Researcher: A phenylalanine, the second of an adjacent pair in a loop, marks this site on a DUF4926 domain-containing protein from unclassified Nitrospirota.

The target sequence is: MSSVKVNDLDLNSPESIRVNLEKFPGERVTLSLIGGGELQGVVNKVGATTLYITELTGKEFFDAIVRLDHISAITVKMRNK

The starting minibinder, 66 residues long, is: SIPLEDMDFKDEIGKIFEKEMMKIIEEFEKIAKEKNLEVIMKVETVIDKNGKKYSYLLIKLEEKEQ

This is the structural model for those sequences.
């Protein structure tokens, strides 16, 4: 039921990352980090330079606060139902 | 996780994140006090192939131990 396909977004700039994140509050996304790690969770609040993401997969109920300039890609996955 | 009474840790988090996102941490602290919960924070660091470090903050509320 998502309107955004997996791996459809090309987020090569911090401004593009912020603008695209602002389109998906409440959506579950996977963030690729510049250092090679990944975070998966629900977009909650997007600031000028930071992102608050909740309901993280595999992080024992932690939420995260992430710098936008550390994000290299964003994937929005379709729900399987 | 690092206890909230460690003011050096909180100052270091402030250097990493903007003031508006520090308000999220303050909101967690307010809720924790109101509901008698504990705020748990943890910094995770990703190191790229050049050795450059990229950190993000993990945060949650937990019930206090009895």
């Amino acid at each position: 039921m998502s309107s955004v396909k997996v791996n459809d977004l090309d987020l090569n700039s911090p401004e593009s990352i912020r603008v695209n994140l602002e389109k998906f509050p409440g959506e579950r996304v996977t963030l690729s980090l510049i250092g090679g790690g990944e975070l998966q969770g629900v977009v909650n609040k997007v600031g000028a330079t930071t992102l608050y993401i909740t309901e993280l997969t595999g992080k024992e109920f932690f939420d995260a606060i992430v710098r936008l300039d550390h994000i290299s890609a964003i994937t929005v996955k379709m729900r399987n139902k | 996780s690092i206890p909230l009474e460690d003011m050096d840790f909180k100052d270091e988090i402030g250097k990493i994140f903007e003031k508006e996102m520090m308000k999220i941490i303050e909101e967690f602290e307010k809720i924790a006090k109101e509901k008698n919960l504990e705020v748990i924070m943890k910094v995770e660091t990703v190191i790229d192939k050049n050795g450059k470090k990229y950190s993000y903050l993990l945060i949650k509320l937990e019930e206090k131990e009895q």

How does it sit?

Modeller: Its second strand pairs with target D63 and I65, its first strand reaches that phenylalanine, F62, and its helix lies across target T50, Y52 and I65. Every structure and outcome here is computed, with no experiment behind it.

Researcher: Binder S55, in the second strand, only grazes target H70. True or false: S55P is predicted to cost some binding.

Modeller: False; it gains predicted binding and becomes the template, the best design so far. P55 makes a backbone hydrogen bond to H70, perhaps because its ring holds the carbonyl in position.

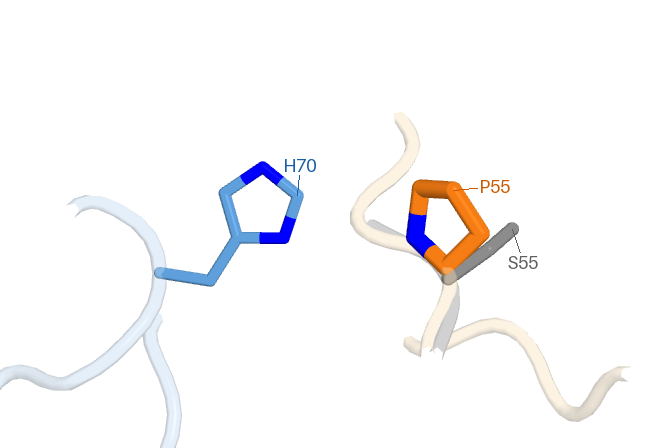
S55P beside target H70, with the old side chain gray, the new one orange and target residues blue. These views use one predicted model apiece and draw its polar contacts as dashes; the text follows the consensus of the predictions, so the two can differ.

Researcher: Binder I40, in the first strand, rests against target F62. Should I expect I40V to leave binding intact, or change it?

Modeller: Leave it intact, so the template stays. Valine still reaches F62, suggesting the extra carbon is dispensable.

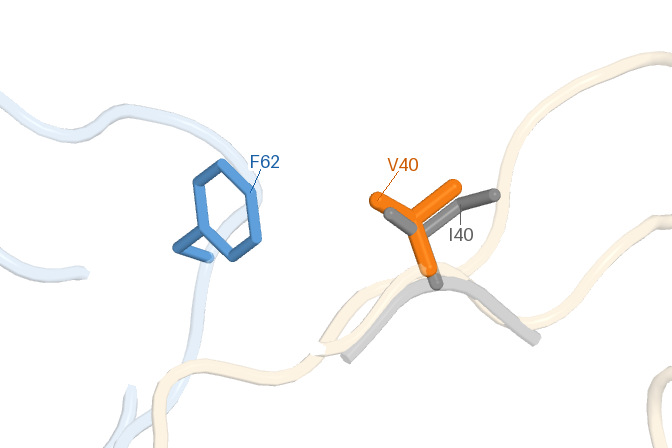
I40V beside target F62.

Researcher: Binder I24, on the helix, contacts target Y52 and I65, while binder Y54, in the second strand, meets target I34 and H70. Good or bad for predicted binding: I24Y+Y54F?

Modeller: Neither, and the pair is not kept. Both retain their partners. Y24 also reaches target K45 and hydrogen-bonds to T50, and binder K15 gains a backbone bond to target R67. Added contacts need not add up to improvement.

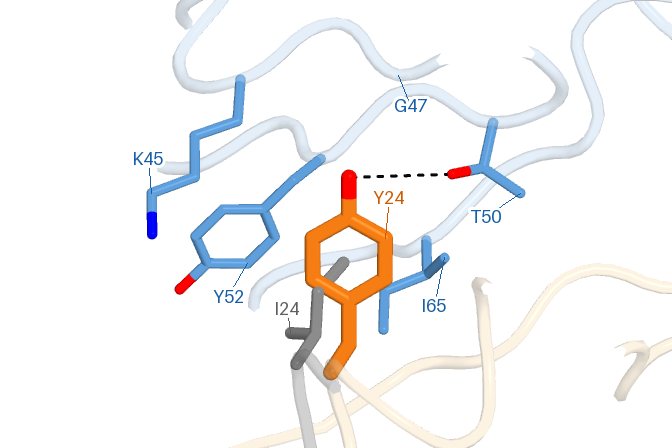
I24Y among target K45, T50, Y52 and I65.

Researcher: Binder E44, in the first strand, forms a salt bridge with target K59. True or false: E44L would lose predicted binding.

Modeller: True. Leucine hardly meets K59, and a new contact between binder V46 and target L33 apparently cannot replace the charge pair.

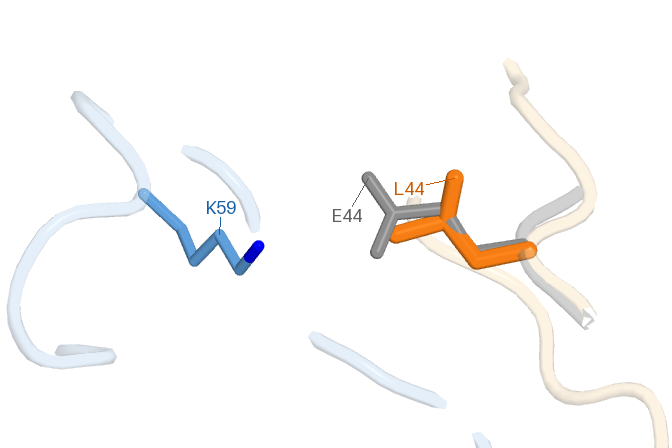
E44L beside target K59.

Researcher: Should I expect Y54F alone, where the tyrosine lies against target I34 and H70, to change binding?

Modeller: Expect it to stay intact, with the template unchanged. Phenylalanine holds both contacts and adds target G35, so the hydroxyl seems unnecessary.

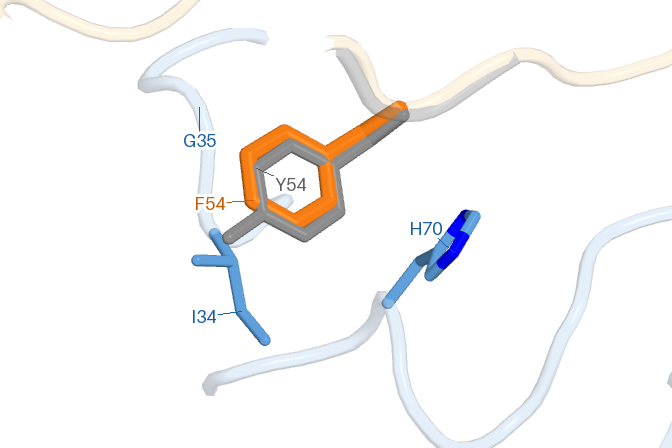
Y54F with target I34, G35 and H70.

Researcher: Binder L58, in the second strand, nestles against target F62 and A64. Good or bad: L58Y?

Modeller: Very bad for predicted binding. No reliable bound arrangement emerges. Tyrosine is probably too bulky for this spot beside the paired strands.

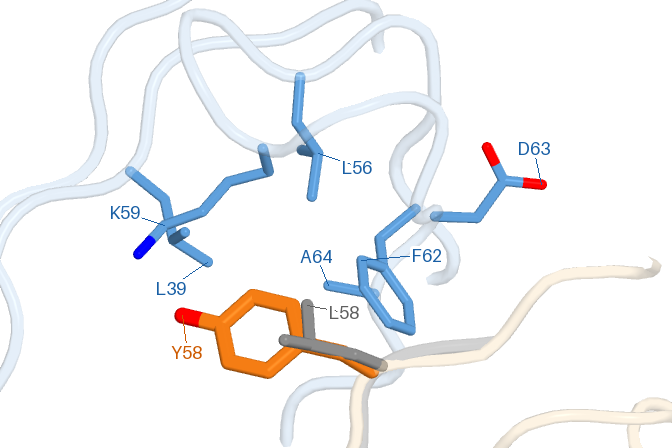
L58Y near target L39, F62 and A64.

Researcher: Binder E44 pairs with target K59, and binder Y56, in the second strand, covers target L33, L39 and V66. True or false: E44D+Y56F costs predicted binding.

Modeller: True. D44 keeps the salt bridge, but F56 loses L33, which binder V46 picks up, and binder L58 loses target A64. Looser packing may be responsible, though neither mutation can be blamed individually.

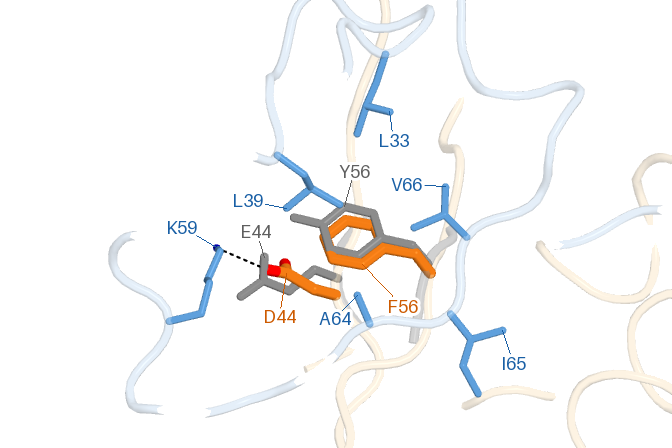
E44D+Y56F with target L33, L39, K59 and V66.

Researcher: Should I expect E44R, replacing the acid that pairs with target K59, to leave binding intact?

Modeller: No, expect a change for the worse. Arginine finds no stable partner on the target, plausibly because it brings positive charge toward a lysine.

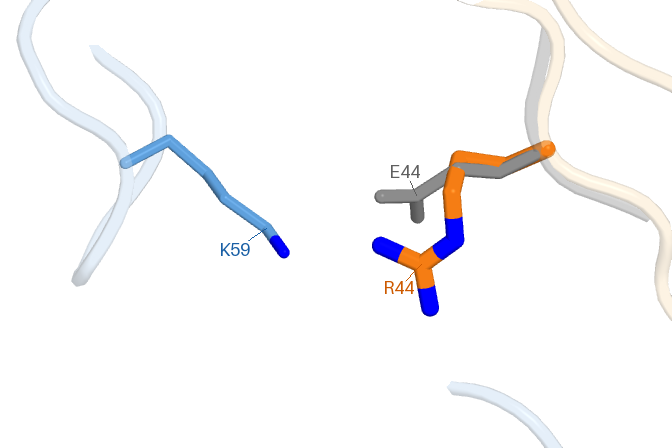
E44R beside target K59.

Researcher: Binder F28, on the helix, leans on target Y52. Good or bad: F28H?

Modeller: Very good for predicted binding, and it joins S55P in the template. Histidine keeps the ring contact and adds a hydrogen bond to Y52, which likely suits a partner both aromatic and polar. Binder F17 also gains packing and a backbone hydrogen bond with target T49.

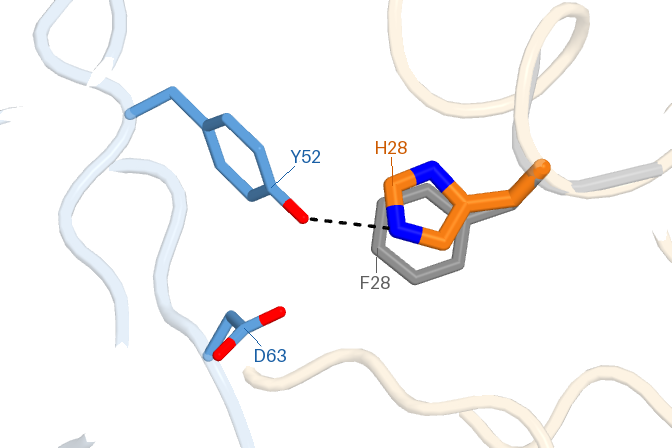
F28H with target Y52 and D63.

Researcher: Binder E20, on the helix, now lies along the target loop from G47, hydrogen-bonding to the backbone of A48, T49 and T50 and to both threonine side chains. Binder I24 meets target Y52 and I65. True or false: E20R+I24V weakens predicted binding.

Modeller: True, and greatly. V24 keeps its partners, but R20 only brushes A48. Binder I16 and F17 lose target T49, although binder E18 bonds to it. I suspect the arginine, which cannot accept hydrogen bonds as glutamate does, but the pair leaves that unproven.

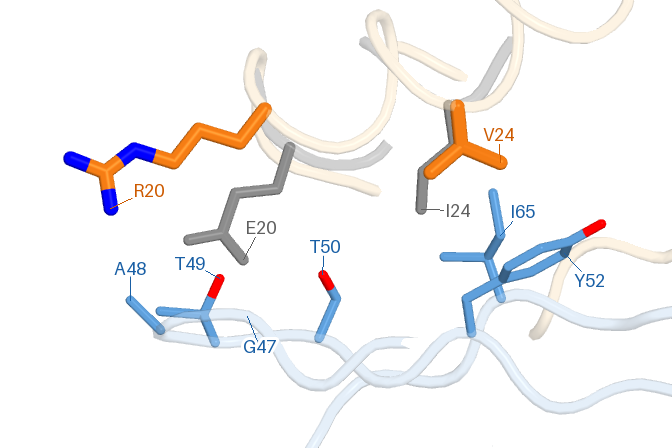
E20R+I24V with target A48, T49, T50, Y52 and I65.

Researcher: Binder E20 grips that loop, and binder Y54 contacts target I34, G35 and H70. Should I expect E20V+Y54D to change binding?

Modeller: Expect a change far for the worse, with no trustworthy placement of the binder. Valine's side chain cannot hydrogen-bond, and aspartate puts charge where a ring was. Either could be responsible.

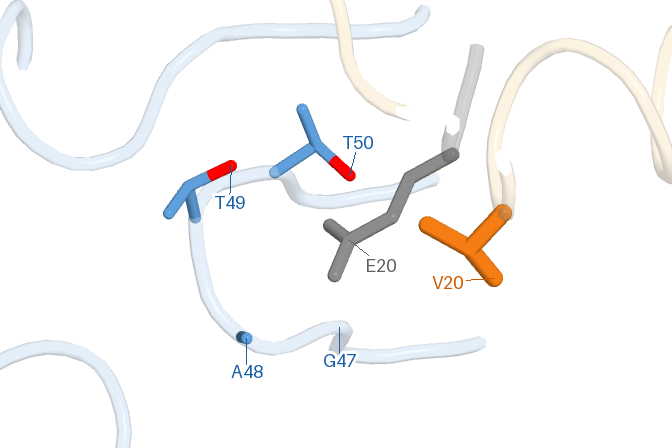
E20V beside target G47, A48, T49 and T50.

Researcher: Good or bad: Y54L, replacing the ring against target I34, G35 and H70?

Modeller: Very bad in the predictions. Leucine keeps I34 and H70 but misses G35. Binder I16 and F17 lose target T49, while binder M21 gains target T50. Since phenylalanine is tolerated, a flat ring seems to matter beyond simple hydrophobicity.

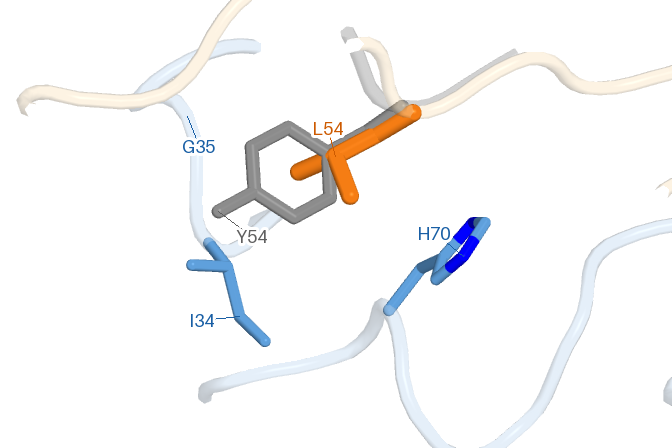
Y54L with target I34, G35 and H70.

Researcher: Binder E27, on the helix, has a salt bridge to target K45, and binder V46, in the first strand, sits over target G35 and G37. True or false: E27Q+V46N costs predicted binding.

Modeller: True. Q27 makes only a hydrogen bond to K45, and N46 loses G37. Binder I16 slips off target T49, and binder F17 loses its T49 bond and T50 contact. Lost charge, poorer packing or both may contribute.

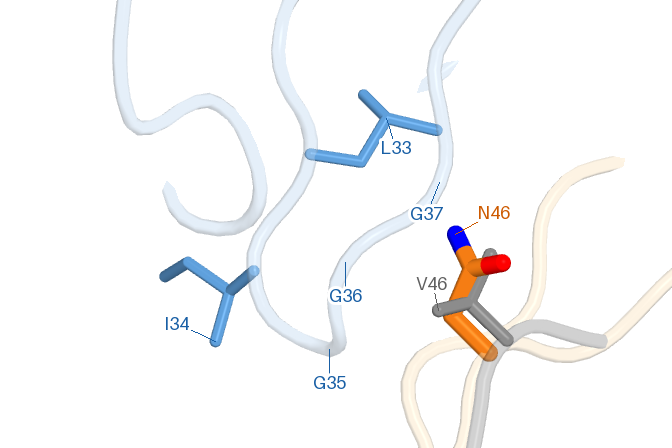
V46N near target G35, G36 and G37.

Researcher: Should I expect L58I to preserve binding, given that the leucine fits against target F62 and A64?

Modeller: No, expect a large drop. Isoleucine keeps F62 but loses A64, and binder I16 and F17 let go of target T49. With tyrosine also faring badly, this position appears to need leucine's particular shape.

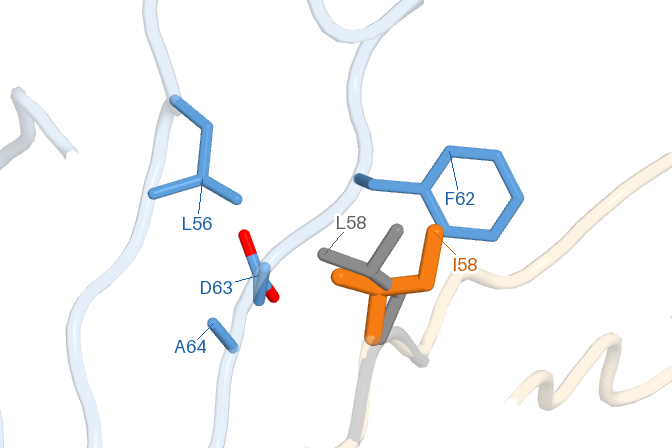
L58I with target F62 and A64.

Researcher: Binder I16, on the helix, touches target T49, and binder K42, in the first strand, lies against target F62. Good or bad: I16K+K42R?

Modeller: Good for predicted binding, and both enter the template. Each new side chain only skims its old partner, so their own contacts don't explain it. Binder E20 trades packing against target G47 for T49. Binder D11 gains a salt bridge to target R67, which may help, although it also nears the like-charged target D69.

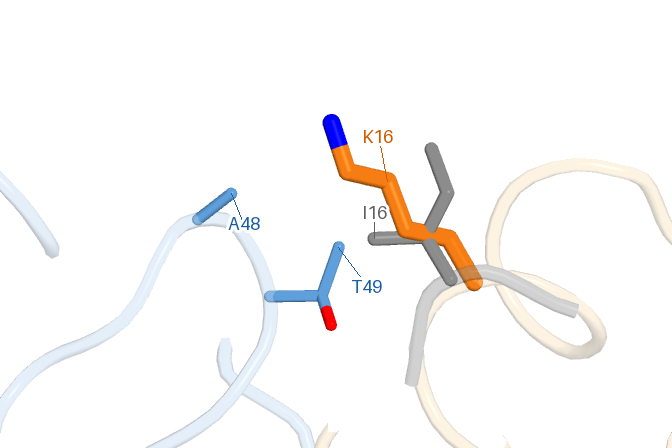
I16K near target A48 and T49.

Researcher: Binder E20 still hydrogen-bonds along target A48, T49 and T50. True or false: E20N costs predicted binding.

Modeller: False; predicted binding is retained, and the template stays. Asparagine keeps the threonine side-chain bonds but drops the backbone ones. Binder F17 loses its bond to T49, while binder R42 gains a salt bridge with target E60. A neutral hydrogen-bond acceptor may therefore suffice.

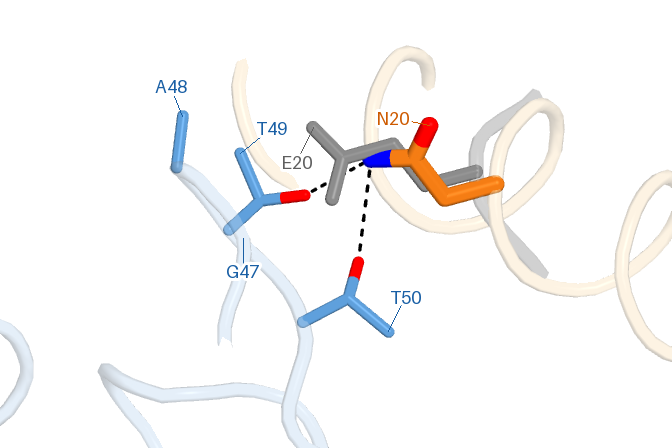
E20N beside target A48, T49 and T50.

Researcher: Which design is best overall?

Modeller: The one carrying I16K+F28H+K42R+S55P, which has a confidently modelled interface and far better predicted binding than the start.

Its sequence is: SIPLEDMDFKDEIGKKFEKEMMKIIEEHEKIAKEKNLEVIMRVETVIDKNGKKYPYLLIKLEEKEQ

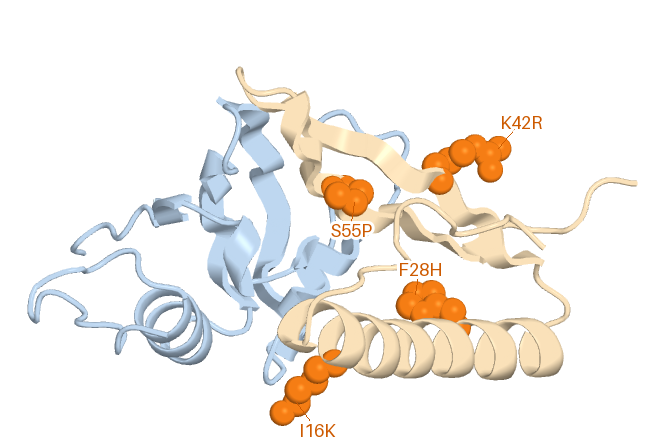
The final complex, with the target pale blue, the binder pale orange and side chains differing from the start as orange spheres.

Researcher: What does this target want from a binder?

Modeller: The predictions favor a strand pairing with target D63 and I65 through binder L57 and I59. Along it they favor an aromatic ring at 54 against target I34 and H70, proline at 55, and leucine at 58 against target F62 and A64. Binder Y56 and V46 supply further packing.

On the binder helix, F17 and I24 cover target I65. The predictions favor histidine at 28 for target Y52, and glutamate or asparagine at 20 for target T49 and T50. Glutamates at binder 44 and 27 meet target K59 and K45, though the evidence for 27 comes from a paired mutation.

They argue against leucine or arginine at binder 44, leucine at 54, and tyrosine or isoleucine at 58. Arginine or valine at 20 and aspartate at 54 also look risky, but appear only alongside other mutations.